The site on this bacterial MIP18 family-like domain-containing protein posed a mixed chemical problem. Acidic side chains, which are costly to strip of water, lay beside aromatic and aliphatic ones and exposed stretches of loop backbone. An antibody Fv had to cover the nonpolar surface while leaving the polar groups solvated or paired.

Target sequence: MINTETVLKALEDVVDPELGYSVVELGLIYRVKVEGKRVEIDFTLTSFGCPLADLLTADIEAAVRSLHPAAEPVTTLVWDPPWGPERMNEEARLDLGYPV

Starting Fv: VH: QVQLVQSGAEVKKPGSSVKVSCKASGGSIRGYRTHWVRQAPGQGLEWMGGILPIFGFADYNQRFKGRVTITADESTSTAYMELSSLRSEDTAVYYCARFEIRRGYPDSRDYWGQGTLVTVSS VL: DIVMTQTPLSLSVTPGQPASISCRSSQSVEFSPGNNYLHWYLQKPGQSPQLLIYFASNRASGVPDRFSGSGSGTDFTLKISRVEAEDVGVYYCMQILYIPPTFGQGTKLEIK

In silico complex, binder last:
Amino acid sequence: MINTETVLKALEDVVDPELGYSVVELGLIYRVKVEGKRVEIDFTLTSFGCPLADLLTADIEAAVRSLHPAAEPVTTLVWDPPWGPERMNEEARLDLGYPV
Amino acid sequence: QVQLVQSGAEVKKPGSSVKVSCKASGGSIRGYRTHWVRQAPGQGLEWMGGILPIFGFADYNQRFKGRVTITADESTSTAYMELSSLRSEDTAVYYCARFEIRRGYPDSRDYWGQGTLVTVSS
Amino acid sequence: DIVMTQTPLSLSVTPGQPASISCRSSQSVEFSPGNNYLHWYLQKPGQSPQLLIYFASNRASGVPDRFSGSGSGTDFTLKISRVEAEDVGVYYCMQILYIPPTFGQGTKLEIK
């Protein structure tokens, strides 16, 4: 079944290879909208201009398709609001050396 | 294995600025946080700030109130710390450090540069 | 800022004898049960600091097993079971849970 909860759970497996944490743990997923088979995902990056954008886009789309073969992921890279470390879950933040 | 090599000692006048470099050999700095810690003669250690280059910004100890600027150049694997409006009490050894300390890692370790003595005197 | 208080500030030890250093934080440095963001460093004469113990009780890579750490919350202890000449230097505890990270004042260990 494709809904917001199952999409977010699948995205927990999408890992930023430079940091070793999922896009969910890093707070990179800004919006998930499910309309039937269409799954809209707004995501961001921790810094501008990284070739990692294409890798993460591909991995996000693959994670959505893993829920159902007919799923139609629509990903959008967004920059507003700017990402900050406060968006990470607290364990990931502390592990990366950002005290509270 | 990573090695942090810092720029050489400097003698500065009060009111001037100093910029210390920290070059990482043996790996990228992009996914690793670089900290800056100073030690005045005969004194303890004081954290100044740090940068994780993949985030694109630095964080600072507020005790320095905007006198510190920390940057990184990923293409040269070099971090920088600039301290402005120098005072005699800023005379210290300045260290860069990388902490590879993670939960569940049996081989956690840190890396420190050799230190850079900055002497501020009139 | 979190104040880290070390005791003693100086100790002189006969080689082969144990040593113990206490570190107390002004607030708990435990985040979630069992995760104490407290590290111990040794700065040997003329050298940069080096990590000894991380997360209160784990020995860093290459650190001899005569070094051990214990404690939780606000009270922490570093122990050296048999002090050797190479152990001389200044020992620091550091918390890295709260910004800014802060160090204890240091404990100077000397050989008698």
């Amino acid at each position: 079944m494709i809904n917001t909860e199952t999409v977010l759970k699948a995205l927990e497996d999408v890992v930023d290879p430079e940091l070793g944490y999922s896009v969910v743990e890093l707070g990179l997923i800004y919006r998930v909208k499910v309309e039937g088979k269409r799954v809209e995902i707004d995501f961001t990056l921790t810094s501008f201009g990284c070739p990692l954008a294409d890798l993460l886009t591909a991995d996000i789309e693959a994670a959505v398709r893993s829920l159902h073969p007919a799923a139609e992921p629509v990903t959008t890279l967004v920059w507003d609001p700017p990402w900050g470390p406060e968006r990470m879950n607290e364990e990931a933040r502390l592990d990366l050396g950002y005290p509270v | 294995q990573v090695q942090l090599v810092q720029s050489g000692a400097e003698v500065k006048k009060p009111g001037s600025s100093v910029k210390v470099s920290c070059k990482a050999s043996g790996g990228s700095i992009r996914g690793y946080r670089t900290h800056w810690v100073r030690q005045a003669p005969g004194q303890g250690l004081e954290w100044m700030g740090g940068i994780l280059p993949i985030f694109g910004f630095a964080d600072y100890n507020q005790r320095f109130k905007g006198r510190v600027t920390i940057t990184a150049d990923e293409s040269t694997s070099t971090a920088y710390m600039e301290l402005s409006s120098l005072r005699s009490e800023d005379t210290a050894v300045y260290y860069c450090a990388r902490f590879e300390i993670r939960r569940g890692y049996p081989d956690s370790r840190d890396y420190w540069g050799q230190g850079t003595l900055v002497t501020v005197s009139s | 800022d979190i104040v880290m208080t070390q005791t003693p500030l100086s100790l002189s030890v006969t080689p082969g004898q144990p040593a113990s250093i206490s570190c107390r934080s002004s607030q708990s440095v435990e985040f979630s049960p069992g995760n104490n963001y407290l590290h111990w460093y040794l700065q040997k004469p003329g050298q940069s600091p080096q990590l000894l113990i991380y997360f209160a009780s784990n020995r860093a890579s290459g650190v001899p097993d005569r070094f051990s750490g214990s404690g939780s919350g606000t009270d922490f202890t570093l122990k050296i079971s048999r002090v050797e000449a190479e152990d001389v230097g200044v020992y620091y505890c550091m918390q890295i849970l709260y910004i800014p990270p802060t160090f204890g004042q240091g404990t100077k260990l000397e050989i008698k």

All structures and outcomes were computed rather than measured, with each effect judged by comparing predicted interfaces. Numbering runs sequentially along each chain and follows no antibody scheme. Each mutant was built on the incumbent, the best design up to that point.

Heavy-chain G104R replaced a CDR-H3 glycine that had no stable contact with the target. Relative to the starting Fv, the change was predicted to be highly beneficial for binding, and the mutant became the incumbent. The arginine lay against target Y21, formed salt bridges with E25 and E91, and hydrogen-bonded to D95 through its backbone. Heavy-chain R103 exchanged its own salt bridges for a backbone hydrogen bond to target D95, while heavy-chain R102 and Y105 reached target D95 and G20, respectively. A long cation spanning two acids probably helped seat the whole loop.

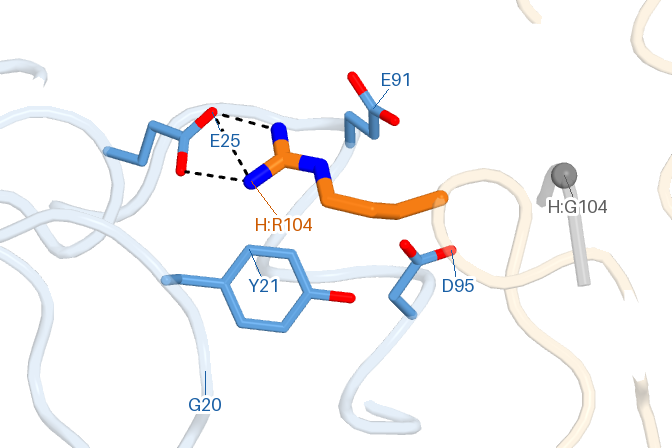
Heavy-chain G104R, with the old binder laid onto the new pose, showing the old residue in gray, the new in orange, and target G20, Y21, E25, E91 and D95 in blue. In every panel, a dashed line is a polar contact in that particular model; the text goes by what most predictions agree on, which may be fewer bonds.

Light-chain F31R altered a CDR-L1 phenylalanine that rested on target E90 and L94. The modelled complex was tighter than the incumbent's, and the change was kept. The arginine gave up L94 but added a salt bridge with E90, suggesting that pairing this acid was worth more than the nonpolar contact.

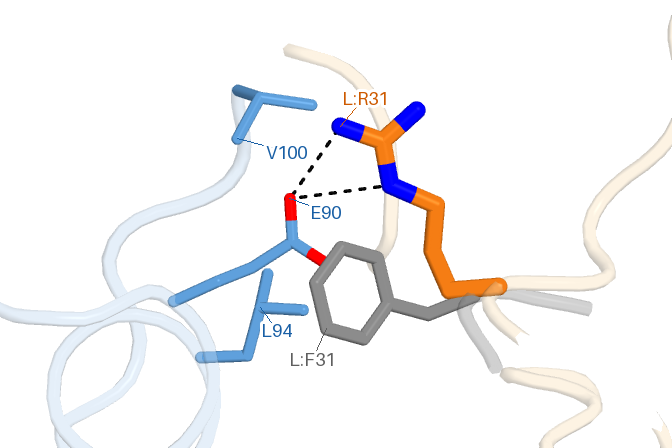
Light-chain F31R beside target E90, L94 and V100.

Heavy-chain R33Y replaced a CDR-H1 arginine that lay against target G97 and Y98, hydrogen-bonding to Y98 and to the G97 backbone. Predicted association deteriorated sharply, so the incumbent stood. Tyrosine touched both residues but made neither bond. A rigid, neutral ring was probably a poor substitute for a flexible, charged donor facing a backbone carbonyl.

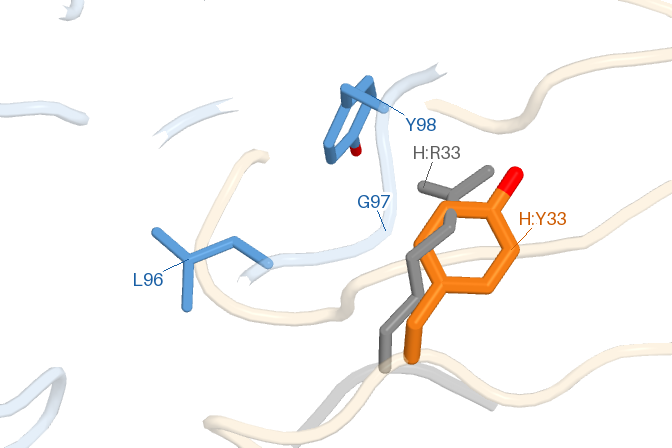
Heavy-chain R33Y beside target L96, G97 and Y98.

Heavy-chain F55P changed a CDR-H2 phenylalanine nestled among target L19, T46, W83, P85, M88 and Y98. In the model, this mutant behaved as a severely compromised binder and was dropped. Proline reached only T46 and W83, and heavy-chain I54 lost touch with target E18 and L19. The small ring probably left this largely hydrophobic pocket underfilled, and its constrained backbone may have distorted the loop.

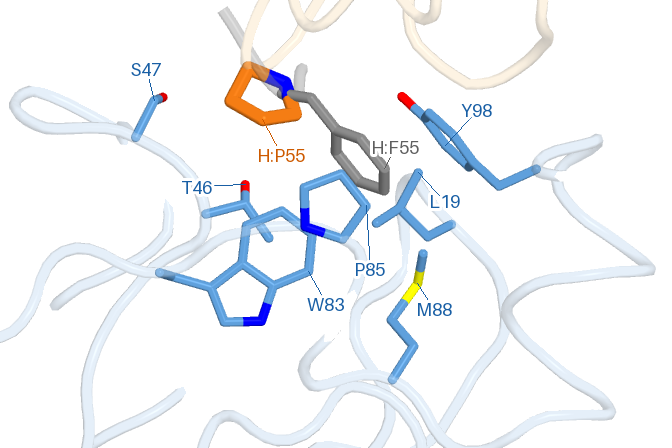
Heavy-chain F55P among target L19, T46, W83, P85, M88 and Y98.

Heavy-chain L52I and R102Q came together, at a CDR-H2 leucine touching target Y98 and a CDR-H3 arginine touching target D95. The mutant was expected to grip far more loosely than the incumbent, and neither change was kept. Both contacts survived, and the isoleucine also reached target L96, so the contacts did not explain the result. Lost charge near an acid or awkward branching might have contributed, but neither change was tested alone.

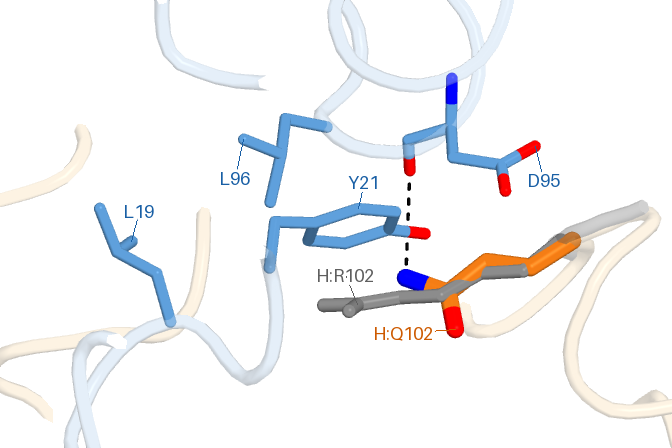
Heavy-chain R102Q beside target L19, Y21, D95 and L96.

Heavy-chain G31T added a side chain where a CDR-H1 glycine only grazed target E18 and L19. The mutant was predicted to be about as good a binder as the incumbent, which stayed in place. Threonine settled against E18, while heavy-chain I54 lost its backbone hydrogen bond to target T46. The gain and loss may have cancelled.

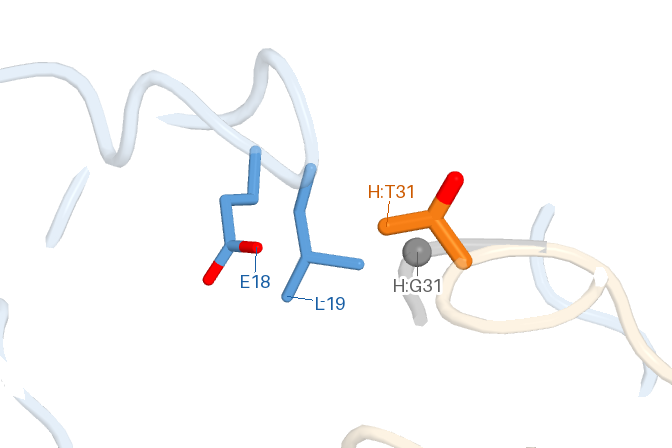
Heavy-chain G31T beside target E18 and L19.

Heavy-chain F57L replaced a CDR-H2 phenylalanine lying on target P85. The change was computed to be detrimental to binding and was set aside. Leucine still touched P85, so no lost partner accounted for this. Aromatic faces often stack well on proline, which leucine may have imitated poorly.

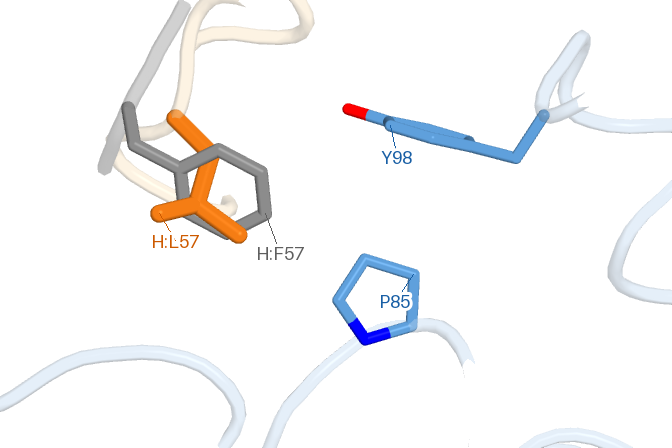
Heavy-chain F57L beside target P85 and Y98.

Heavy-chain R33S shortened the arginine that hydrogen-bonded to target G97 and Y98. The predicted complex was much looser than the incumbent's, and arginine stayed. Serine merely brushed target L96 and G97, and heavy-chain I54 lost its bond to target T46. Serine was presumably too short to donate to the G97 backbone, and new contacts from heavy-chain L52 and D59 did not compensate.

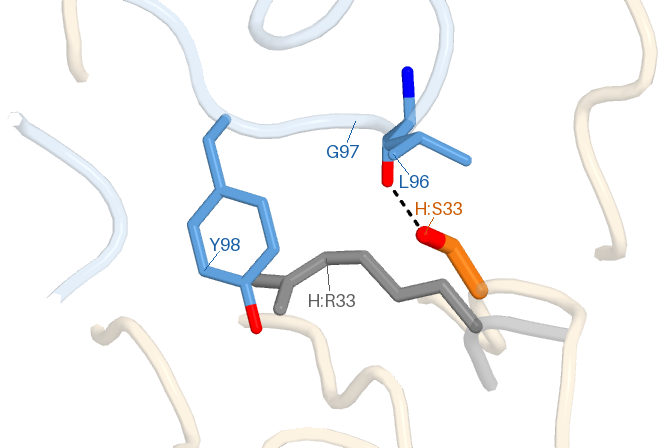
Heavy-chain R33S beside target L96, G97 and Y98.

Heavy-chain F55E and F57Y changed both the ring in the pocket around target W83, M88 and Y98 and the ring on target P85. Modelled association deteriorated greatly, and the pair was discarded. The mutant could not be placed reliably, so its contacts were unknown. Burying a carboxylate in a nonpolar pocket was a plausible cause, although the tyrosine's share could not be separated.

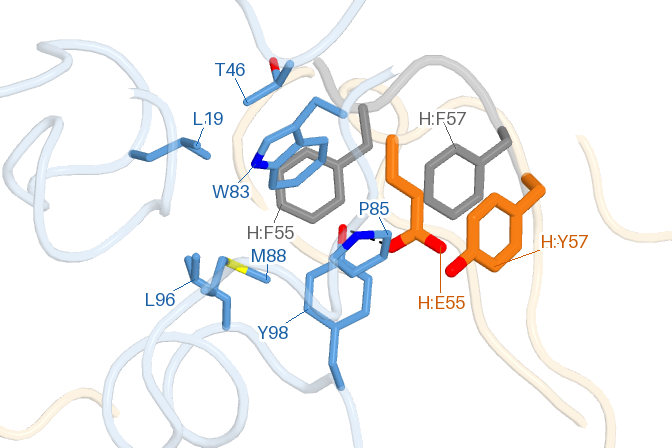
Heavy-chain F55E and F57Y with target L19, T46, W83, P85, M88 and Y98.

Heavy-chain G31T and R33K combined changes at the glycine skimming target E18 and L19 and the arginine bonded to target G97 and Y98. This mutant behaved as an improved binder in the prediction, and both changes were carried forward. Threonine contacted E18 and L19, while lysine kept the G97 backbone bond and touched Y98 without bonding to it. Heavy-chain F57 gained target Y98, and heavy-chain F55 lost target L19. Because G31T alone had been neutral, lysine was the likelier source of the gain, perhaps in concert with threonine. Its compact charged tip may have suited the carbonyl better.

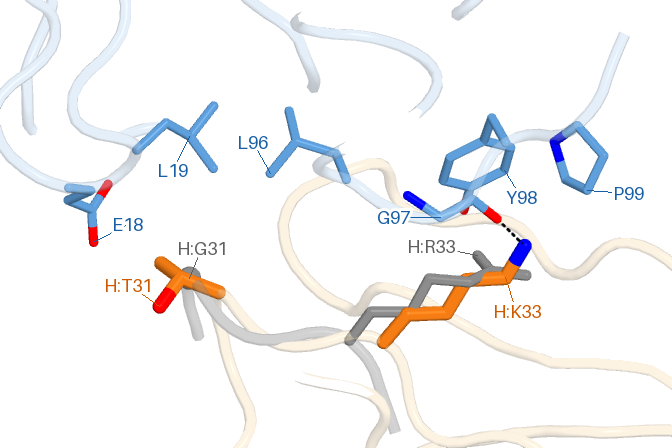
Heavy-chain R33K and G31T with target E18, L19, G97 and Y98.

Heavy-chain K33Y put a ring in place of that lysine on target G97 and Y98. The Fv was expected to hold the target much more loosely, so lysine remained. Tyrosine touched target G97, Y98 and P99 and made a backbone bond with L96. Heavy-chain H35 took over the G97 hydrogen bond, but contacts with target S47 and E91 were lost elsewhere. As before, a bulky neutral ring seemed unable to replace a slender cation here.

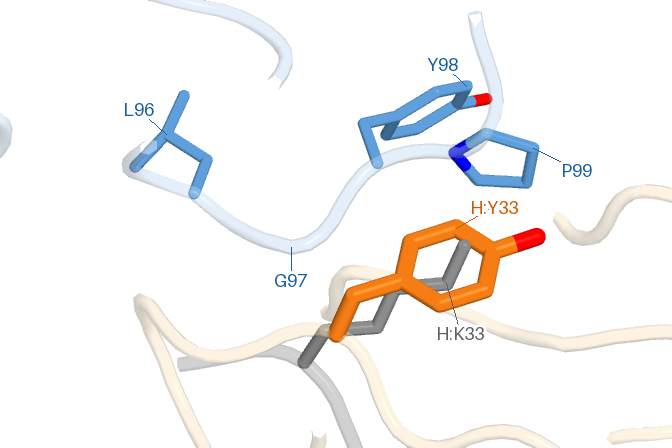
Heavy-chain K33Y beside target L96, G97, Y98 and P99.

Heavy-chain T31Y enlarged the threonine resting on target E18 and L19. The mutant was a worse predicted binder than the incumbent and was not kept. Tyrosine touched the same pair, but heavy-chain R30 lost its salt bridge with target E18, and heavy-chain I54 also lost contact with that acid. The ring probably crowded its neighbours away.

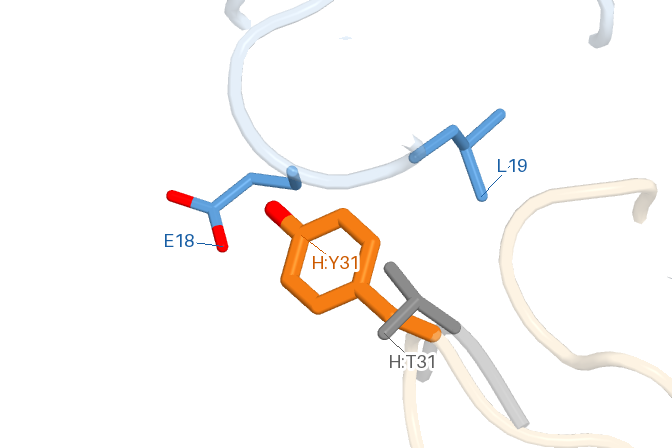
Heavy-chain T31Y beside target E18 and L19.

Light-chain Y98H changed a CDR-L3 tyrosine that leaned on target V100. The change was predicted to be neutral for binding, leaving the incumbent in place. Histidine made only glancing contact with target P99 and V100, and heavy-chain F57 slipped off target Y98. The light-chain tyrosine's packing apparently contributed little.

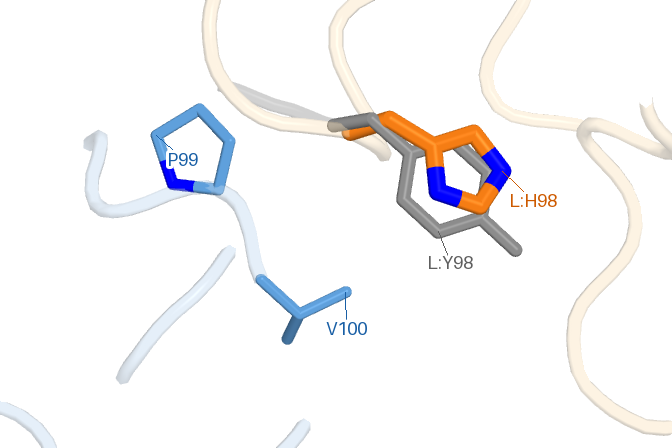
Light-chain Y98H beside target P99 and V100.

Heavy-chain R103K replaced a CDR-H3 arginine that touched target E91 and bonded through its backbone to target D95. The computed complex was about as tight as the incumbent's, and arginine was retained. Lysine preserved both interactions, consistent with a role that did not require the guanidinium group.

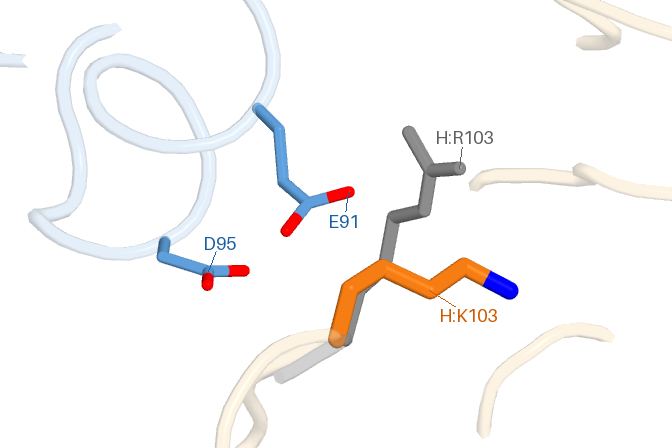
Heavy-chain R103K beside target E91 and D95.

Heavy-chain I54L and F55V altered adjacent CDR-H2 residues. The isoleucine had touched target E18 and L19 and made a backbone bond to S47, while the phenylalanine had contacted target T46, W83, M88 and Y98. Predicted association weakened, and the incumbent stood. Leucine kept the packing, with its backbone bond going to T46, but valine reached only W83 and Y98. An underfilled pocket would agree with the proline result, although neither change was isolated.

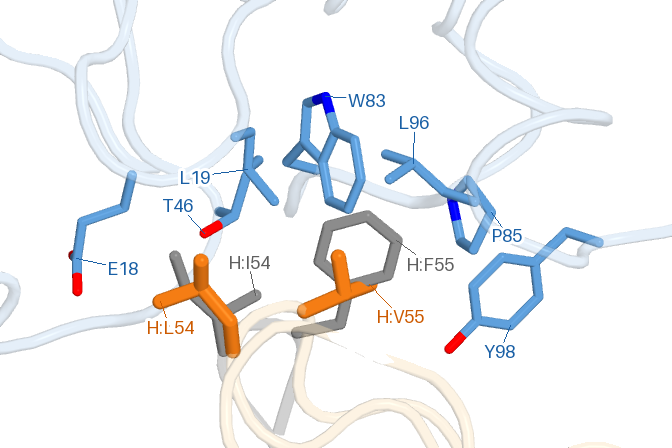
Heavy-chain F55V and I54L with target E18, L19, T46, W83 and Y98.

Light-chain L97W enlarged a CDR-L3 leucine that touched target L94 and V100 and paired backbone to backbone with V100. The mutant behaved as a compromised binder in the model and was dropped. Tryptophan kept these interactions and reached target E90, but light-chain Y98 ceded target V100 to light-chain I99, and heavy-chain R103 lost target E91. The extra bulk may have unsettled the surrounding fit.

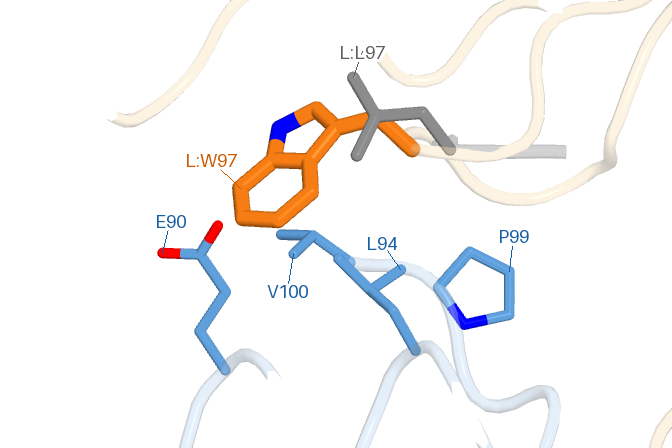
Light-chain L97W beside target E90, L94, P99 and V100.

Heavy-chain I101F and R104H changed a CDR-H3 isoleucine that scarcely met target D95 and the arginine engaging target Y21, E25, E91 and D95. The expected grip was looser than the incumbent's, so neither was kept. Phenylalanine stayed peripheral, while histidine touched and hydrogen-bonded to E91 alone. Losing the salt bridges to a shorter, mostly neutral residue was the likelier cause, though the pairing left this unproven.

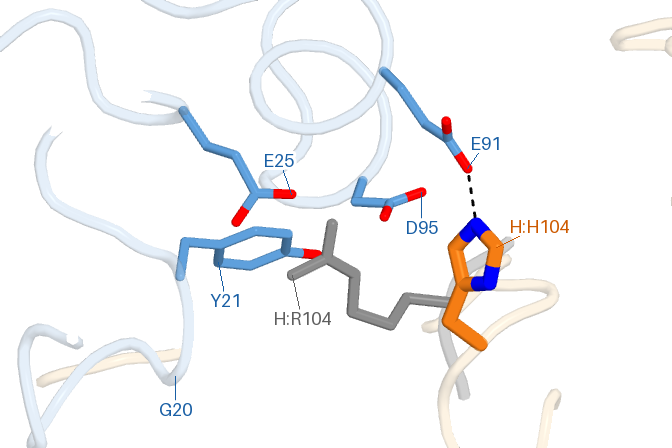
Heavy-chain R104H beside target G20, Y21, E25, E91 and D95.

Heavy-chain R104G removed the side chain that lay on target Y21 and bridged E25 and E91. The mutant was predicted to bind worse than the incumbent, and arginine stayed. Glycine made no lasting contact, and heavy-chain R102 and R103 lost their hold on target D95. This supported the inference that the arginine both paired charges and positioned its neighbours.

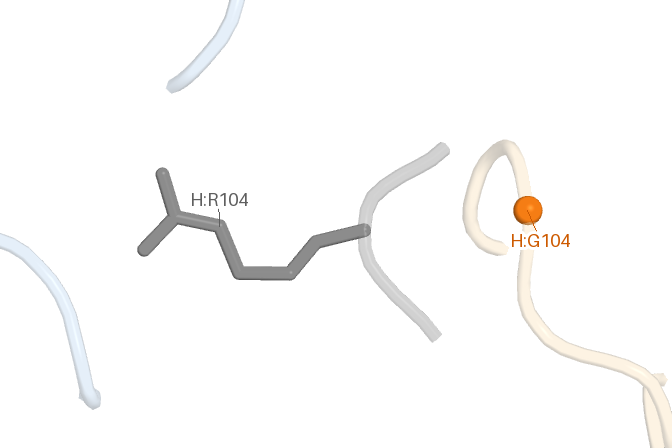
Heavy-chain R104G, with the old binder laid onto the new pose and no target residue near enough to be drawn.

The best design overall carried heavy-chain G31T, R33K and G104R with light-chain F31R. Its interface was modelled with confidence, and it was predicted to bind far better than the starting Fv.

Final Fv: VH: QVQLVQSGAEVKKPGSSVKVSCKASGGSIRTYKTHWVRQAPGQGLEWMGGILPIFGFADYNQRFKGRVTITADESTSTAYMELSSLRSEDTAVYYCARFEIRRRYPDSRDYWGQGTLVTVSS VL: DIVMTQTPLSLSVTPGQPASISCRSSQSVERSPGNNYLHWYLQKPGQSPQLLIYFASNRASGVPDRFSGSGSGTDFTLKISRVEAEDVGVYYCMQILYIPPTFGQGTKLEIK

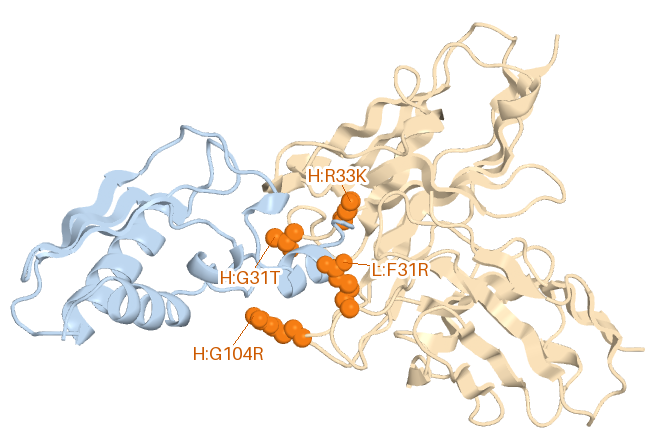
The whole final complex, with the target in pale blue, the binder in pale orange and the side chains that differ from the start as orange spheres.

The predictions favored long cations facing the target's acids: arginine at heavy-chain 104 between target E25 and E91, and at light-chain 31 beside target E90. At heavy-chain 33 they favored a flexible, charged donor to the target G97 backbone, with lysine apparently ahead of arginine. The nonpolar surface was best served by phenylalanine at heavy-chain 55, against target W83, M88 and Y98, and at heavy-chain 57, on target P85. Leucine at light-chain 97 fitted beside target L94 and V100. Lysine was tolerated at heavy-chain 103, as was histidine at light-chain 98.

The predictions disfavored serine or tyrosine at heavy-chain 33, removal of either CDR-H2 ring, loss of the heavy-chain 104 arginine, and heavy-chain L52I combined with R102Q. They also argued against large aromatics at heavy-chain 31 and light-chain 97, where modest side chains left neighbouring contacts intact.